The target is a STAS/SEC14 domain-containing protein from Bacteroidota, possibly just one domain of it. Its site spans helices, strands and loops, mixing hydrophobic patches with charged side chains. The binder is a nanobody, numbered sequentially along its chain, as is the target.

Target sequence: MDRYKILWKNEHIGRLTKIIPDMSYLEGTWEPNSTDLAQKFTDLISNFDTKSVMLNPIKGIRAILEDQNSYQTHISVISLGVNNELLVKKIIEESAIEWLLKNVPEE

Starting nanobody: QVQLQESGGGLVQAGGSLRLSCAVSGIIFIGFDFYWYRQAPGKQRELVAIIDTFGGKNYADSAKGRFTISRDNTKNTVYLQMDNLKPEDTAVYYCNAKRFRLSYWGQGTQVTVSS

Co-folded model of the target and the binder:
């Protein structure tokens, strides 16, 4: 089962589990750590104008997504839904192309 | 009503250049990533280039160094500049606009490169 760590301000603030990918986007269950920084992060997303951030992902919180092999990808955190569903968007860089090639849309 | 209209394809000699355009309407353009795909007869559709909302760009190995993707947010248009074209670049080229759970395709434009 795929699990990701979220890093913000150089600290592991929580995990993203039950992943549902959609091209450069990932959605998953947000499991914050019990630290003050993790709570601050969660509060920031909870107060987003989600419609505005969805329409322009550059307005999201910049963070790092870390996989089980410690590979890191820059992301923009877009929204936190009512069922604790976190939506993040991978920022395109050379390393992201391999993931996108594996997930080419079917007709 | 969402529309993506590709143009700029045609017949060109090997070593030549073409610029493809994808004119987009019916969406909030700045919120979408844009992809160019191509499909040659008898082959699977393949990714050629991507430009994201952040201006990040990447290319398939077959396109690196020859193709350049760009976007003009004031004209709601995406471009693919194709230089030093080769016969293996012959394909229908498709523009694709993607946001979370939304994906829109153009009709495609034919590029034919003669040797």
């Amino acid at each position: 089962m795929d699990r990701y760590k979220i890093l913000w301000k150089n600290e592991h603030i929580g995990r993203l589990t039950k992943i549902i990918p959609d091209m450069s986007y990932l959605e998953g269950t947000w499991e914050p750590n019990s630290t003050d920084l993790a709570q601050k992060f969660t509060d920031l997303i909870s107060n987003f104008d989600t419609k505005s951030v969805m329409l322009n992902p550059i307005k999201g919180i910049r963070a790092i997504l870390e996989d089980q092999n410690s590979y890191q990808t820059h992301i923009s955190v877009i929204s936190l839904g009512v069922n604790n569903e976190l939506l993040v968007k991978k920022i395109i860089e050379e390393s992201a192309i391999e993931w996108l090639l594996k997930n080419v849309p079917e007709e | 009503q969402v529309q993506l209209q590709e143009s700029g394809g045609g017949l060109v000699q090997a070593g030549g250049s073409l610029r493809l355009s994808c004119a987009v309407s019916g969406i909030i353009f700045i919120g979408f990533d844009f992809y160019w795909y191509r499909q040659a007869p008898g082959k699977q559709r393949e990714l050629v280039a991507i430009i994201d909302t952040f201006g990040g760009k990447n290319y398939a190995d077959s396109a690196k160094g020859r193709f350049t993707i760009s976007r003009d947010n004031t004209k709601n248009t995406v471009y693919l500049q194709m230089d030093n074209l080769k016969p293996e670049d012959t394909a229908v080229y498709y523009c694709n606009a993607k946001r979370f759970r939304l994906s829109y395709w153009g009709q495609g434009t034919q590029v034919t490169v003669s040797s």

All structures and binding effects here come from computation rather than measurement. Mutations are always in the nanobody, and each variant is compared with the parent sequence, meaning the best design up to that point.

True or false: the F100G variant is predicted to outperform the parent sequence in binding the target. False, it falls far behind. In CDR3, the binder's F100 rests against target D22, Y25, M54 and L87. Glycine leaves no reliable model of the complex, probably because it removes the side chain covering this patch and loosens the loop.

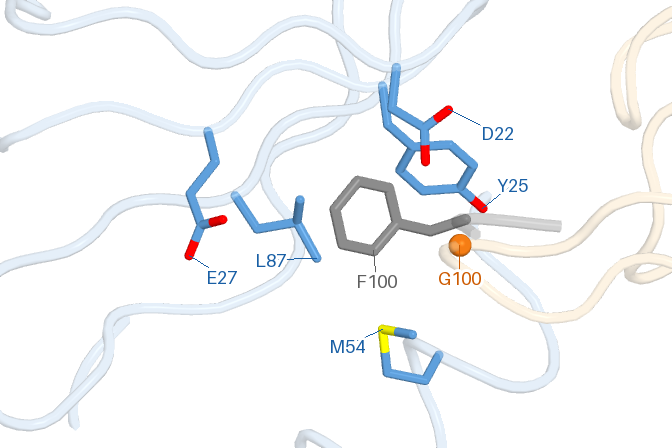
F100G near target D22, Y25, M54 and L87, with the old side chain gray, the new one orange and target residues blue. Each close-up shows one of several predicted models, with close polar atoms joined by dashes; the text goes by what most predictions agree on, which may be fewer bonds.

How should K57T rank against the parent sequence in predicted binding? About level with it. Lysine and threonine at this CDR2 position both merely graze target I92, so the long, charged side chain appears to contribute little. The mutation is not kept.

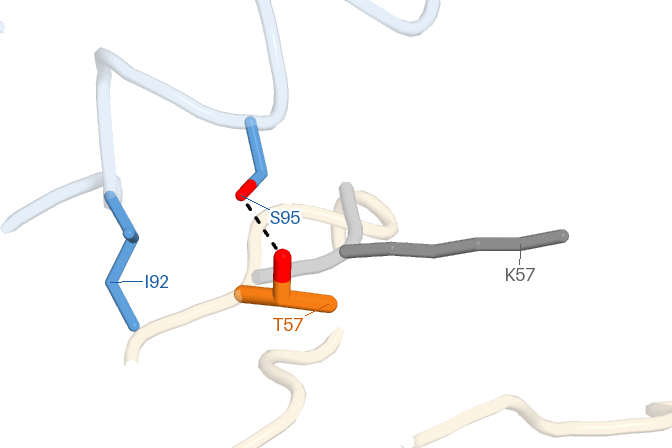
K57T beside target I92 and S95.

Does D33P/Y35F/D52L do anything to predicted binding? Yes, it weakens it greatly. In CDR1 of the parent, D33 hydrogen-bonds to target S24 and forms a salt bridge with target K89, while Y35 leans on target M23. In CDR2, D52 hydrogen-bonds to the backbone of target I92. The variant has no trustworthy placement. Losing those polar bonds is a plausible cause, though no single mutation can be blamed.

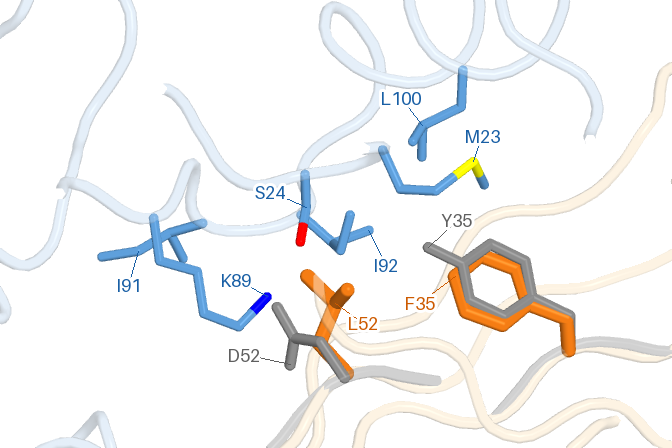
D52L and Y35F, overlaid on the earlier pose, near target M23, S24 and I92.

True or false: T53W/F100I/R101Y is expected to bind better than the parent sequence. False, it does far worse. The binder's T53 in CDR2 touches target P57, F100 covers the patch around target Y25, and R101 in CDR3 pairs with target E27. Adding bulk, removing a ring and losing a charge could each hurt, but the resulting model is too uncertain to tell.

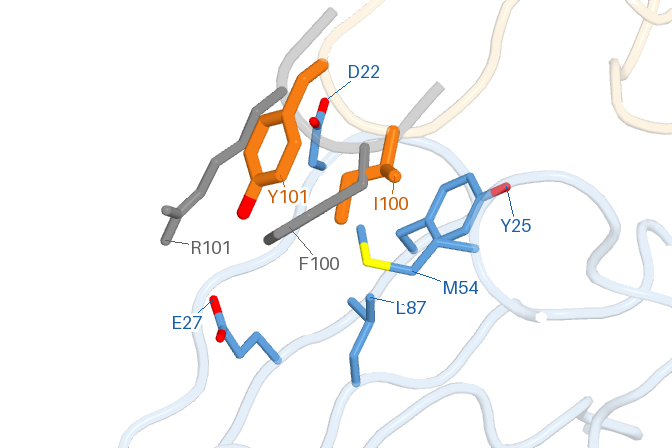
F100I and R101Y near target D22, Y25, E27 and L87.

Where should I30V/F100M rank in predicted binding? Below the parent sequence. Valine at CDR1 position 30 brushes target L55 and N56, as isoleucine does. Methionine at binder position 100 still reaches target Y25 and L87 but loses D22 and M54. Elsewhere, contacts with target E93, L101 and P105 slip. The missing ring is the likelier cause, although the mutations come together.

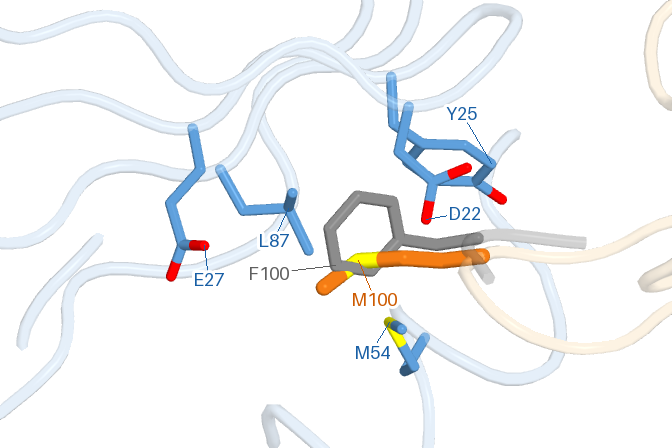
F100M among target D22, Y25, M54 and L87.

Does G56N/Y59D/F100R affect modelled binding? Yes, it weakens it sharply. The binder's G56 and Y59, in CDR2, only skim target I92 and I97, respectively, whereas F100 is well engaged. No dependable pose emerges. A charged arginine may suit the patch around target M54 and L87 poorly, but the CDR2 mutations could also distort their loop.

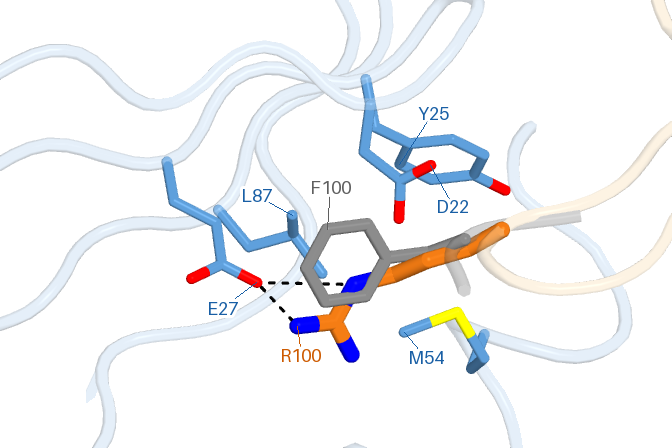
F100R near target D22, Y25, M54 and L87.

True or false: F100L is predicted to beat the parent sequence. False, it underperforms. Leucine touches the same target residues as phenylalanine, D22, Y25, M54 and L87, so the contacts alone do not explain the drop. A broad, flat ring presumably fits here more snugly than an aliphatic side chain.

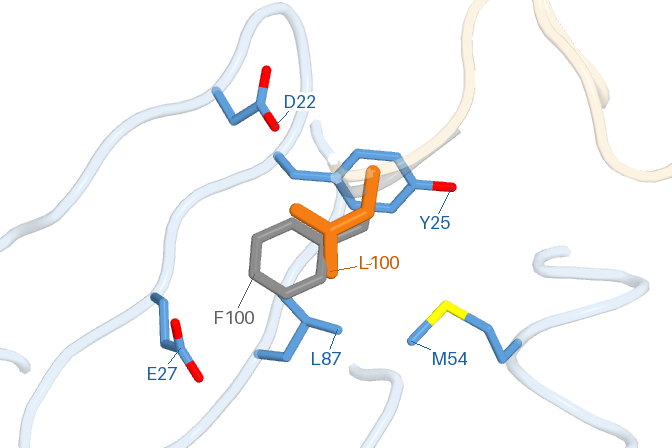
F100L against target D22, Y25, M54 and L87.

How should D52N/K57F/N58S rank in expected binding? Below the parent sequence. Before these CDR2 mutations, D52 hydrogen-bonds to the backbone of target I92, which K57 just grazes, and N58 bonds to the backbone of target E93 and E94 while touching I97. The variant's placement is uncertain. Disturbed backbone bonding may be responsible, but the individual effects cannot be separated.

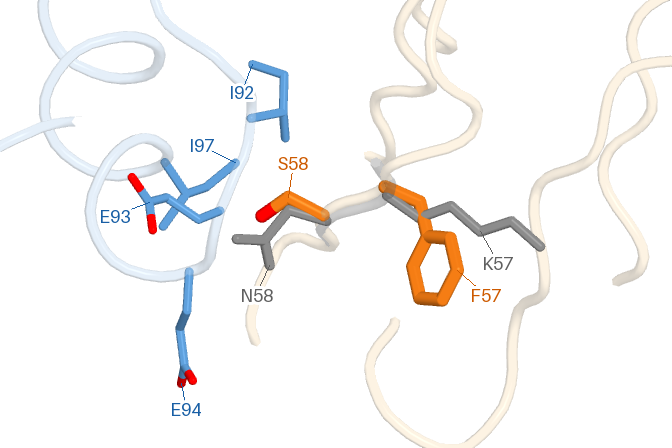
N58S and K57F, overlaid on the earlier pose, near target I92, E93, E94 and I97.

Does K57T/K98Q change predicted binding? Yes, it strengthens it, and this variant becomes the parent sequence. The binder's T57 stays marginal beside target I92. In CDR3, Q98 replaces lysine's salt bridge to target D22 with a hydrogen bond and still touches target M23, while framework Y37 loses target P105. Since K57T alone is neutral, K98Q probably supplies the gain. A neutral amide may be easier to bury beside a methionine than a charge is.

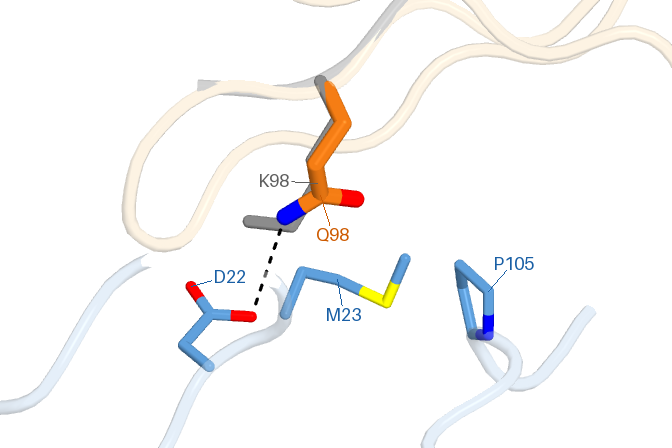
K98Q with target D22, M23 and P105.

True or false: Y35P/N58E/R99M is expected to outperform the parent sequence. True, and all three mutations are carried forward. The binder's P35 gives up tyrosine's contact with target M23. Its E58 lies against target I92, whereas asparagine bonded to the backbone of target E93 and touched I97. Its Q98 also loses the hydrogen bond to target D22. In CDR3, however, M99 settles onto target M54 and L55, which arginine hardly reached. That hydrophobic match might outweigh the losses, though no mutation is tested alone.

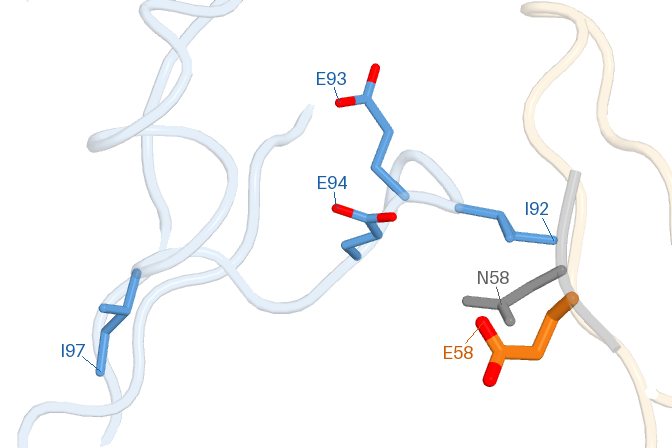
N58E beside target I92, E93, E94 and I97.

How should D33P/L102A rank in modelled binding? Far below the parent sequence, with no credible pose. The binder's L102, in CDR3, has only a glancing contact with target M23, while D33 bonds to target S24 and K89. Proline cannot replace those bonds and restricts the backbone. Both variants containing D33P do badly, which casts suspicion on it without isolating it.

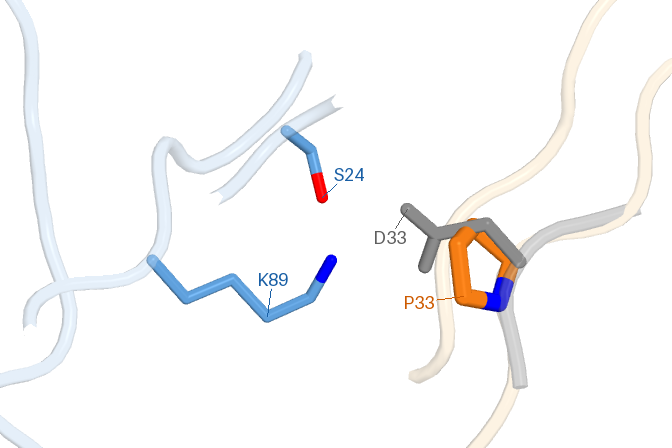
D33P, overlaid on the earlier pose, near target S24 and K89.

Does R101Y do anything to expected binding? Yes, it weakens it severely. The binder's R101 forms a salt bridge with target E27 and uses its backbone to hydrogen-bond to target D22. With tyrosine, the complex cannot be modelled reliably. The charge pairing is necessarily gone, and a rigid ring may also fit poorly in this acidic spot.

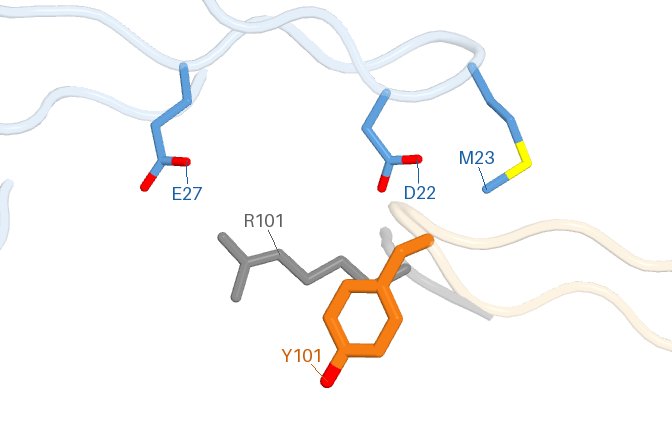
R101Y, overlaid on the earlier pose, near target D22, M23 and E27.

True or false: I30W/D52R/T57M is predicted to improve on the parent sequence. False, it is far worse. In the parent, I30 sits against target N56, D52 bonds to the backbone of target I92, and T57 skims that same residue. The variant has no convincing placement. Larger side chains may crowd the interface, and arginine cannot accept a hydrogen bond as aspartate can.

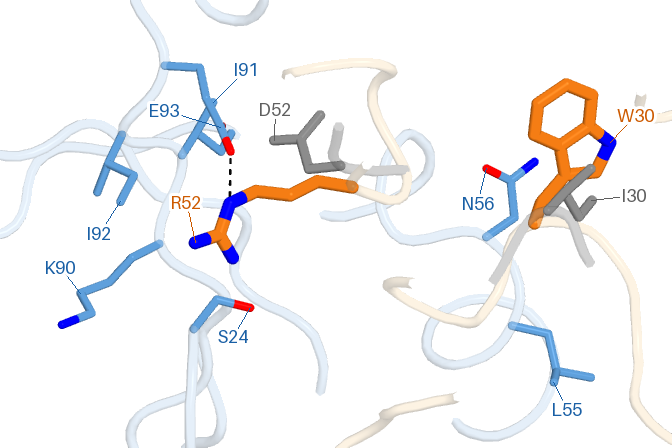
I30W and D52R near target L55, N56, I91 and I92.

Where should I30L/T53N rank in predicted binding? Below the parent sequence. The binder's L30 loses isoleucine's contact with target N56 and only brushes target L55. Its N53 touches target P57 and K89, as threonine now does, but neighboring F54 loses target K89. The fit appears looser, and either mutation could be responsible.

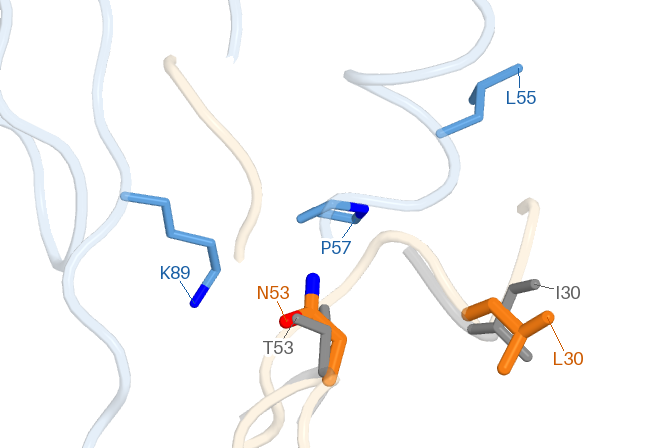
T53N and I30L near target L55, P57 and K89, with the old binder laid onto the new pose.

Does D52E/G56P alter computed binding? Yes, it weakens it greatly and leaves the pose unresolved. The binder's D52 bonds to the backbone of target I92, with G56 at the fringe of that residue. Glutamate keeps the charge but may be too long for the bond, while proline may prevent a turn that glycine allows in CDR2.

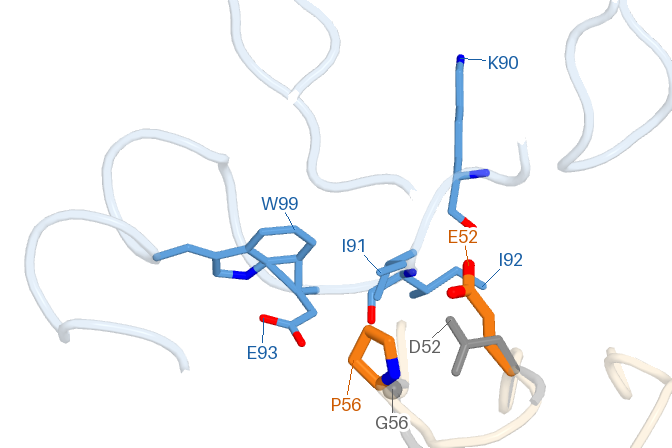
D52E and G56P, overlaid on the earlier pose, near target I91, I92 and E93.

True or false: R101M is expected to bind better than the parent sequence. False, it underperforms. The binder's M101 retains the backbone hydrogen bond to target D22 but loses the salt bridge with target E27, suggesting that the positive charge matters. The drop is smaller than with tyrosine, perhaps because a slender, flexible side chain is easier to accommodate.

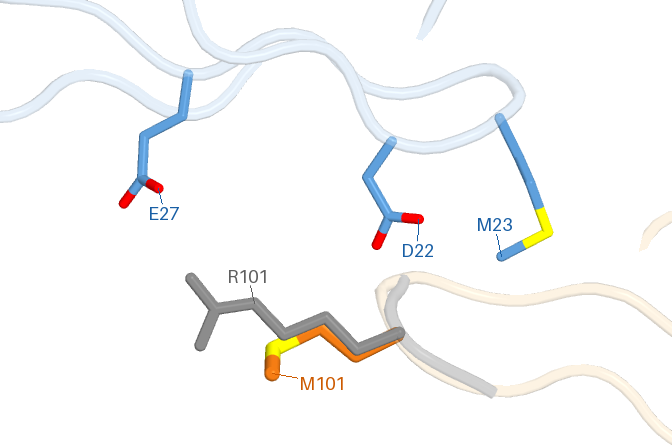
R101M beside target D22, M23 and E27.

How should T53P rank in predicted binding? Above the parent sequence, so it is kept. Threonine at this CDR2 position touches target P57 and K89, whereas proline nestles against target I58. The compact, nonpolar ring plausibly suits that isoleucine and may also stiffen the loop between the binder's D52 and F54.

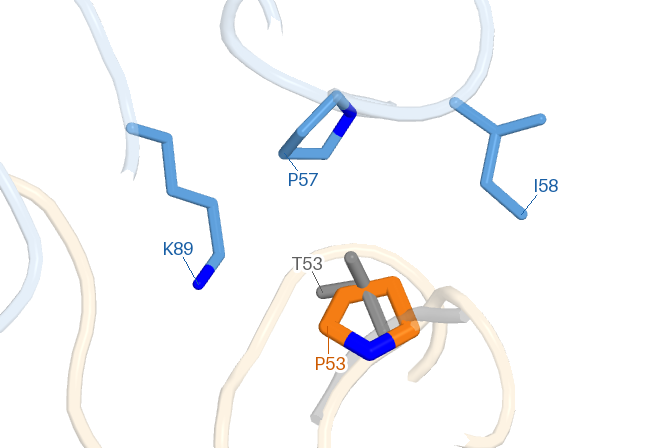
T53P near target P57, I58 and K89, with the old binder laid onto the new pose.

The best design overall is Y35P/T53P/K57T/N58E/K98Q/R99M. It is predicted to bind far better than the starting nanobody, and its interface is modelled with confidence.

Final nanobody: QVQLQESGGGLVQAGGSLRLSCAVSGIIFIGFDFPWYRQAPGKQRELVAIIDPFGGTEYADSAKGRFTISRDNTKNTVYLQMDNLKPEDTAVYYCNAQMFRLSYWGQGTQVTVSS

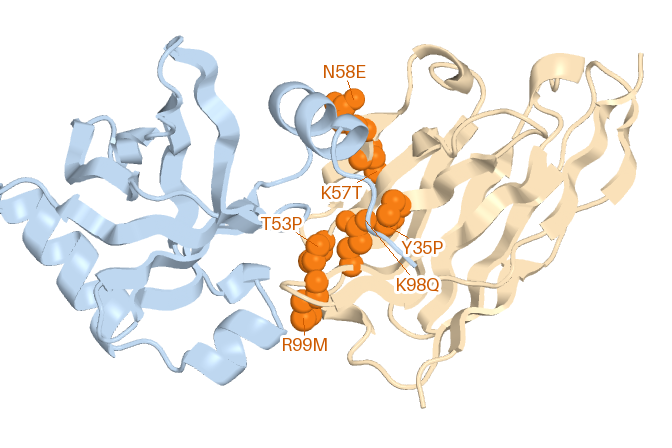
The final complex, with the target pale blue, the binder pale orange and side chains that differ from the start as orange spheres.

For this target, the predictions most clearly favor a binder with phenylalanine at position 100, covering target Y25, M54 and L87, and arginine at 101, pairing with target E27. They also favor proline at binder position 53, against target I58, and probably neutral glutamine at 98, beside target M23. The binder's P35, E58 and M99 are supported only as a group, and its position 57 accepts lysine or threonine.

The short, acidic D33 and D52 of the binder look worth preserving for their bonds to target S24, K89 and the I92 backbone, although neither is mutated alone. Its aromatic F54, set among target P57, I58, R62, S76, K89 and I91, is never varied. Nor are framework Y37, R45, L47 and W105, which meet the target between I97 and E107.

The predictions argue against shrinking binder position 100 or removing its ring, and against losing the charge at 101. More tentatively, they discourage proline at 33, any replacement at 52, and bulky tryptophan at 30 or 53.